Target, a DUF4269 domain-containing protein from Aeromonas: MPSDLCLLRDELTAAPAAVFPSAKAGLIDWRRLDYLAHGNPRQHSAHALLTAGVWDALAAQCSDLALVSTVAIGLDRPGSDLDIVCQHPEPAAFAAALANQGWQVAQKDADIWLAEQSVTGADGHPWPLELYLTPDPLERLNGWRHLSLMAALLEQFGAAF

Starting design, a 63-residue minibinder: MSDFKEFLIRRARALDPKELPRILAILRAFYEDFKEHPSRDPEETEEVLRFLEDLIREVERLL

The site centered on a helical stretch of the target, running from polar N142, R145 and H146 to greasy L149, M150, L153 and L154, then Q156 and F157. The binder laid three helices against it, and the loop between the last two reached toward the target's D111 and D136.

All structures here were modeled, and every binding outcome is a prediction drawn from those models, not a measurement.

## Round 1

The first replacements were A29R and F30L, in the binder's second helix. A29 had no steady partner, while F30 rested on target L149 and A152.

Computed binding went up, making this variant the incumbent. L30 kept L149, and R29 found no lasting contact. The binder shifted, losing D33's salt bridge to target R145 but bringing its L27 and L55 onto target F157. That extra hydrophobic cover may explain the gain.

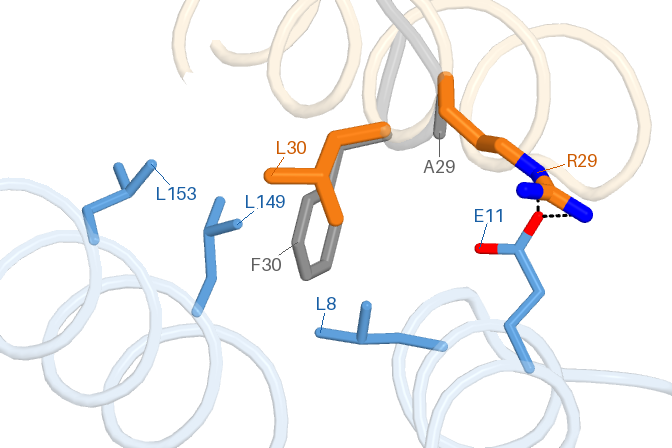
F30L and A29R near target L149 and L153, with old side chains gray, new ones orange and target residues blue. Throughout, dashed lines are the polar contacts of just the one model drawn; the text follows the consensus of the predictions, so the two can differ.

## Round 2

I26L changed a residue lying against target Q156, and R29H one with no steady contact.

The pair underperformed in silico and was dropped. L26 still met Q156, and H29 remained unengaged. As the binder moved, its F34 gained target L149 and its F7 lost target A159, a trade that does not clearly explain the decline.

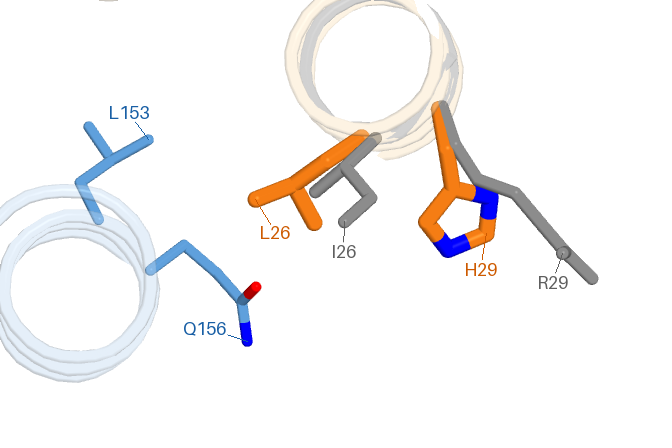
I26L and R29H with target L153 and Q156.

## Round 3

L8W enlarged a first-helix leucine seated on target L153 and F157. Alongside came F34H and S39F, at positions that grazed target R145 and, for S39, N142.

The set was predicted to be severely damaging and was discarded. No reliable binding arrangement emerged. Tryptophan may have been too bulky, though the other replacements could be responsible.

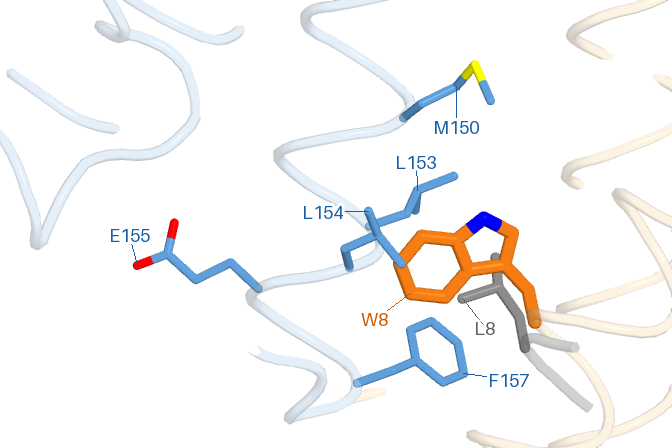
L8W overlaid near target L153, L154 and F157.

## Round 4

This round combined R11I, R22L, I26L and V48P. R11 hydrogen-bonded to the target backbone at F157 and G158, R22 and I26 engaged target Q156, and V48 leaned on target H146.

Computed binding fell sharply, leaving the incumbent in place. The complex could not be modeled with confidence. Isoleucine and leucine cannot make arginine's side-chain hydrogen bonds, and proline probably disturbed the third helix.

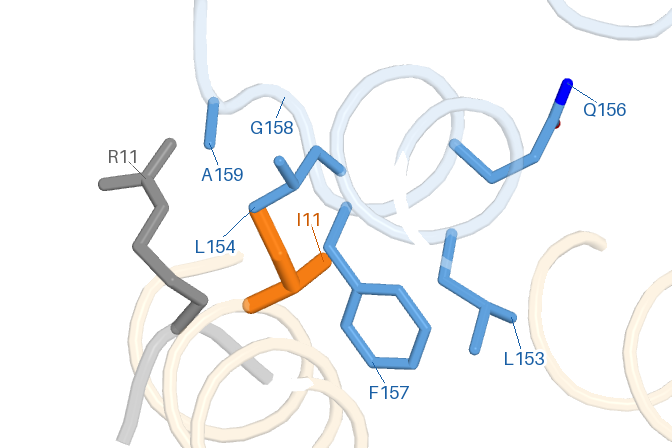
R11I overlaid near target F157, G158 and A159.

## Round 5

R11K and V48Y revisited the positions facing the target's F157 loop and H146. S39G removed a side chain that brushed target N142 and R145.

The trio was predicted to diminish binding and was not kept. K11 lay on target F157 and F161 without the backbone hydrogen bonds, Y48 retained H146, and G39 made only glancing contacts. Binder F4 and L15 also lost target L75 and F157, respectively, so thinner packing may have contributed.

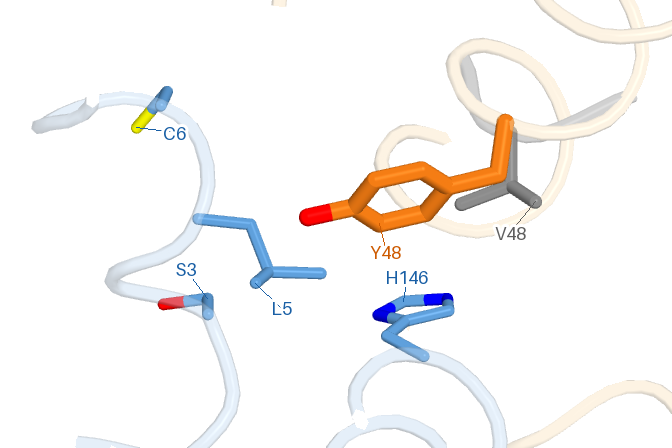
V48Y with target H146, L5 and C6.

## Round 6

Next came L8Y, L27D, D33E and E44R. L8 and L27 both covered target F157, D33 had no steady partner, and E44 hydrogen-bonded to target N142 while touching H146.

The variant badly underperformed in silico and was set aside, with no dependable pose. Burying aspartate against a phenylalanine was one plausible cost, and reversing the charge at position 44 another.

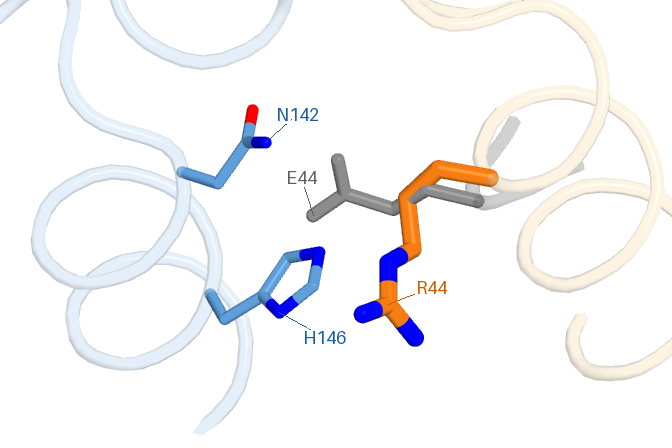
E44R overlaid near target N142 and H146.

## Round 7

D3E lengthened an acid paired with target R77. It came with L30Q, F34L and E44K, whose original residues met target L149, R145 (faintly) and N142, respectively.

These were predicted to diminish binding greatly, and the incumbent stayed. The binder's placement became uncertain. Polar glutamine may have suited L149 poorly, and lysine would face an already positive neighborhood.

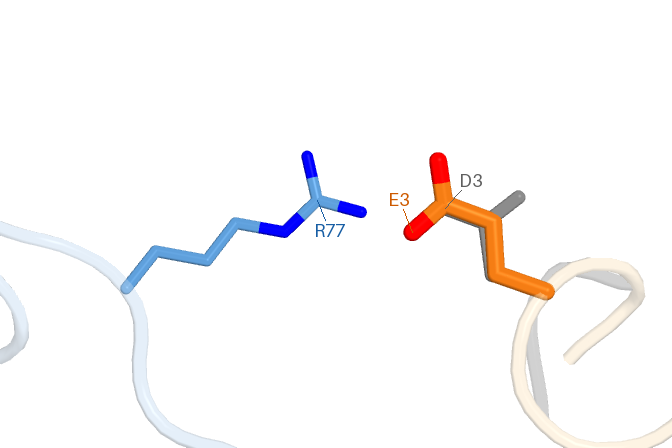
D3E overlaid near target R77.

## Round 8

L8D and L15M altered two leucines on target F157, the first also touching L153. R29N changed a position without a stable contact.

Computed binding plunged, and none was retained. No convincing complex formed. The likeliest culprit was aspartate, which would give up its surrounding water with no counter-charge on this greasy patch.

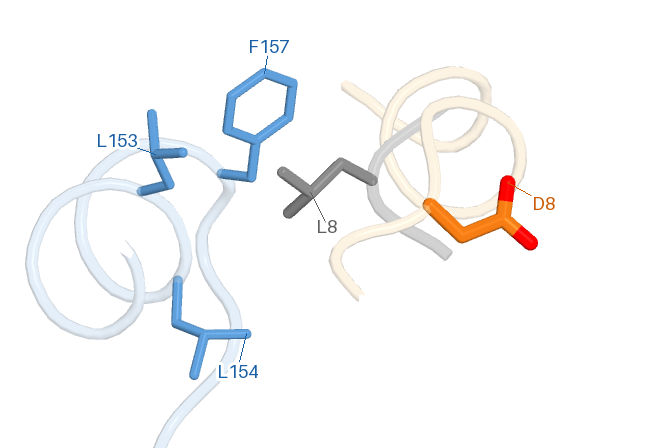
L8D overlaid near target L153, L154 and F157.

## Round 9

The replacements were P38Y, E44L and V48L. Loop residue P38 skimmed target R145, E44 hydrogen-bonded to target N142, and V48 sat against target H146.

The combination was predicted to be highly damaging and went no further. With no trustworthy pose, the cause was unclear, though leucine could not supply E44's hydrogen bond and losing proline may have loosened the loop.

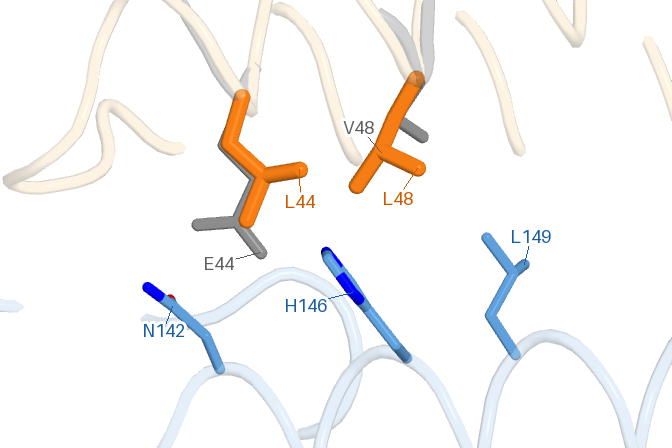
E44L and V48L overlaid near target N142, H146 and L149.

## Round 10

I23G, alone, removed a second-helix side chain that rested on target Q156 and F157.

It underperformed heavily in silico and was rejected, leaving no confident model of the complex. Glycine offers little packing surface and tends to weaken helices, and this incumbent apparently could not absorb the loss.

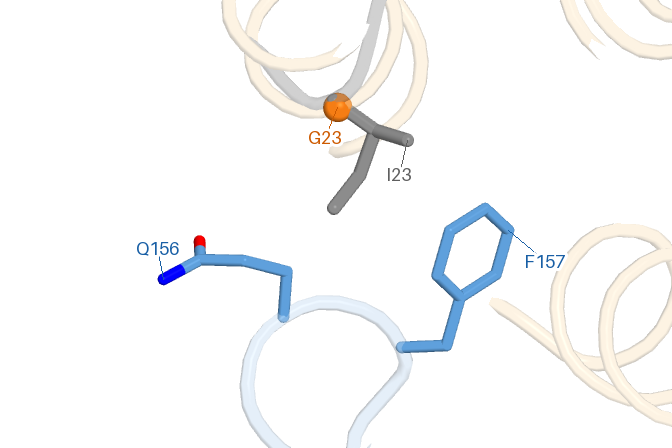
I23G overlaid near target Q156 and F157.

## Round 11

F51I exchanged a third-helix ring, which contacted target L153, for a smaller, branched side chain.

Computed binding dropped steeply, so F51 stayed. The binder had no well-defined placement. Both residues are hydrophobic, suggesting that phenylalanine's reach or shape mattered, either against L153 or within the binder's own core.

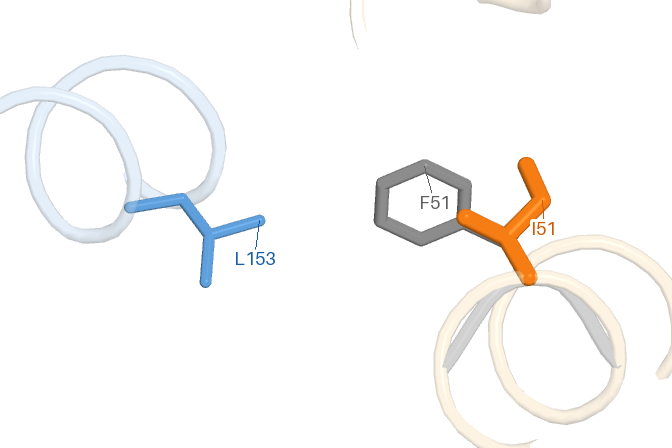
F51I overlaid near target L153.

## Round 12

D33F put an aromatic ring at a second-helix position that no longer had a steady partner.

It was predicted to boost binding and became the incumbent. F33 reached D4, L7 and L8 near the target's N-terminus. In the shifted pose, binder L30 gained target L153 and binder F34 gained target L8 and L149, while binder L15 and L55 left target F157. Trading an idle charge for new hydrophobic contact probably drove the gain.

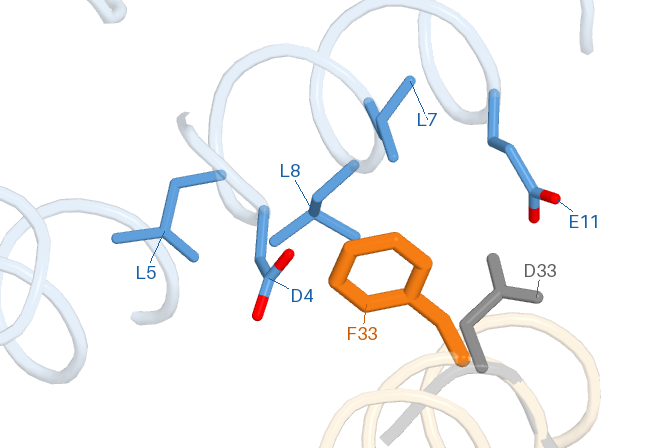
D33F with target D4, L7 and L8.

## Round 13

R22E, I23G and I26L changed three residues around target Q156. R22 hydrogen-bonded to it, both isoleucines lay against it, and I23 also touched target F157.

Together they outperformed the incumbent in silico and were carried forward. E22 and L26 packed against Q156, while G23 hardly reached the target. The binder moved again, returning its L15 to F157, although D3 lost target R77 and F33 lost target L7 and L8.

The contacts do not readily explain the gain. Since I23G alone had been very damaging in the earlier model, its effect apparently depended on the surrounding sequence.

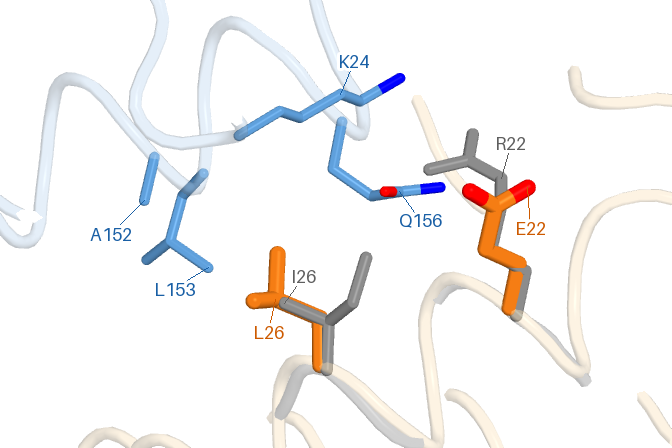
I26L and R22E with target K24, L153 and Q156.

## Round 14

D3E, F7I and L30I followed. D3 now grazed target L8, F7 rested on target L12, and L30 spanned target L149 and L153.

The set was predicted to diminish binding severely and was abandoned, with no credible pose. Isoleucine branches close to the backbone, which may have fitted poorly at either helical position.

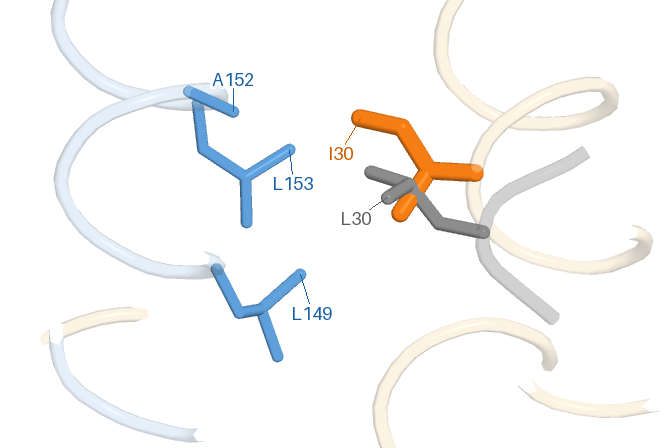
L30I with target L149, A152 and L153.

## Round 15

L15N, E22H and L30Y replaced residues that sat on target F157, Q156 and the L149/L153 pair, respectively.

Computed binding went far down, and the incumbent held. N15 and H22 only brushed the target, Y30 traded L153 for A152, and binder R11 lost its hydrogen bond to the F157 backbone. Weaker cover of L153 and F157 was a likely cause.

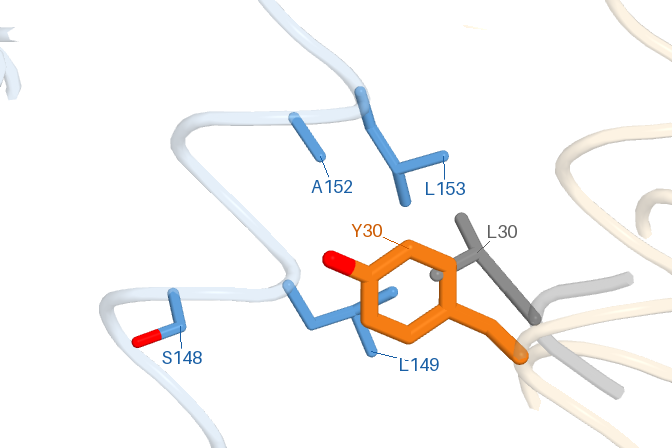
L30Y with target L149, A152 and L153.

## Round 16

L15N, again at the leucine on target F157, was paired with E44Y. E44 touched target N142 and now hydrogen-bonded to H146.

This pair strongly underperformed in silico and was not adopted. Y44 kept the H146 bond, but N15 barely reached F157 and binder R11 again lost its backbone bond. Binder F4 also left target L153, and binder R10 approached the like-charged target R9. The repeated pattern cast suspicion on L15N, though it was never tested alone.

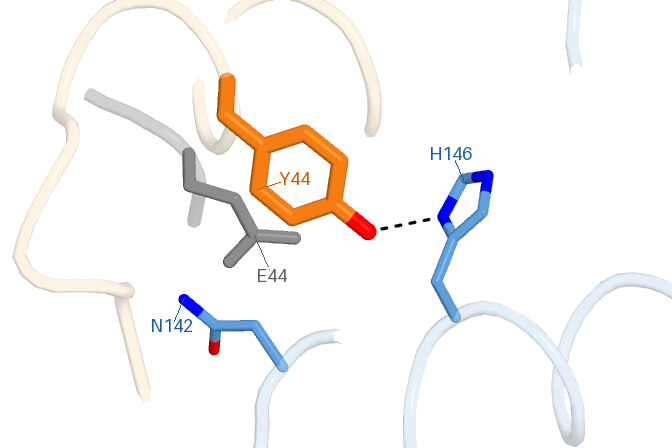
E44Y with target N142 and H146.

## Round 17

This round brought M1E, R10L, R11P and R40Q. M1 contacted target L5, R10 had no regular partner, R11 bonded to the target's F157 backbone, and R40 formed a salt bridge with target D136.

They were predicted to be very damaging and were discarded. No reliable complex was found. Proline may have distorted the first helix, and neutral glutamine could not preserve the salt bridge.

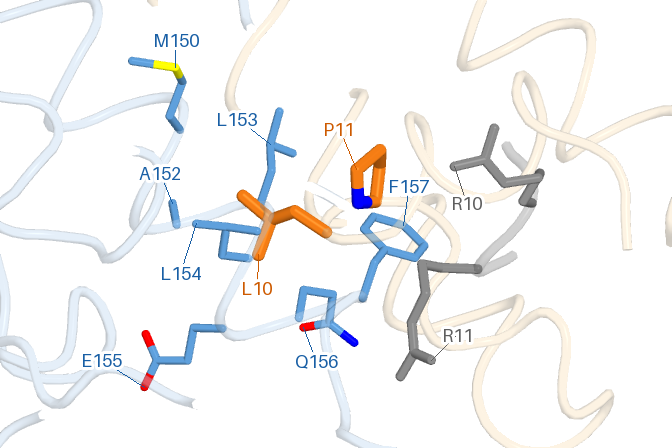
R11P and R10L overlaid near target L153, Q156 and F157.

## Round 18

D3E, F7M, L27I and T45D spanned all three helices. D3 skimmed target L8, F7 met target L12, L27 lay on target F157, and T45 had no steady contact.

The set was predicted to be advantageous and became the incumbent. E3 and D45 formed salt bridges with target R77 and R145, respectively, while M7 and I27 preserved the old packing. Binder S39 and E44 gained hydrogen bonds to target N142, with E44 giving up its H146 bond, and binder L52 reached target L149. Better charge pairing plausibly helped, though no replacement was isolated.

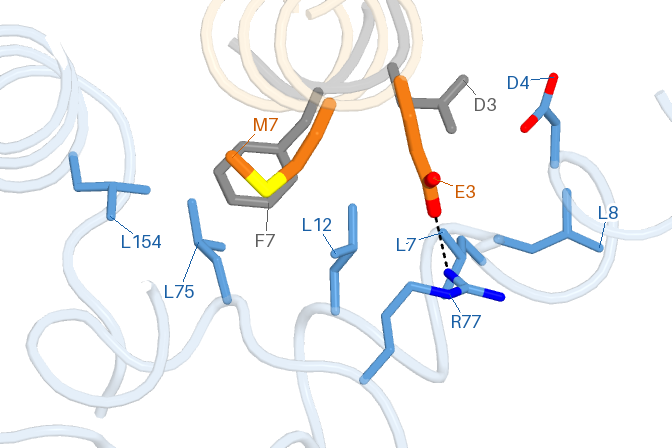
D3E and F7M with target L8, L12 and R77.

## What the predictions favor

The round 18 design was the best overall, carrying the replacements from rounds 1, 12, 13 and 18. It far outperformed the start in silico, with a confidently modeled interface.

Final design: MSEFKEMLIRRARALDPKELPEGLALIRRLYEFFKEHPSRDPEEDEEVLRFLEDLIREVERLL

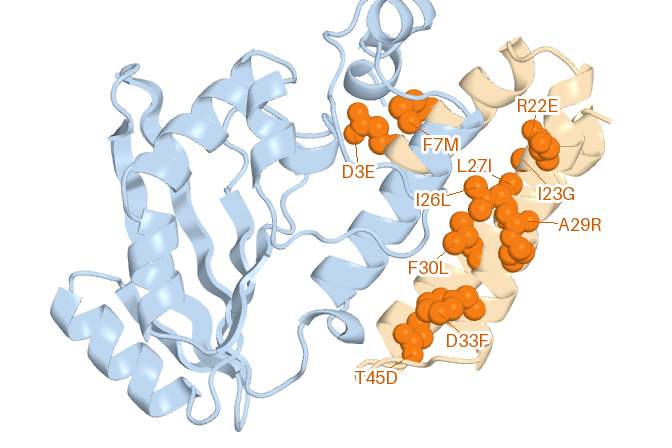
The final complex, with the target pale blue, the binder pale orange and side chains that differ from the start as orange spheres.

The predictions favor hydrophobic cover over the target's L149, L153 and F157. Binder F4, L8, L26, L30 and F51 converged on L153, while L8, A12, L15 and I27 surrounded F157, and F34 and L52 covered L149. Phenylalanine at 33 beat aspartate when tested alone, although its contacts did not persist.

Around that center, the models favor complementary polar groups: binder acids at 3 and 45 for target R77 and R145, arginine at 40 for target D136, and hydrogen-bond partners at 39 and 44 for target N142.

The clearest replacement to avoid is F51I, while glycine at 23 depended on context. Evidence from combined replacements also argues against polar or oversized residues at binder position 8, polar ones at 15, 27 and 30, proline within helices, and giving up R11 or E44.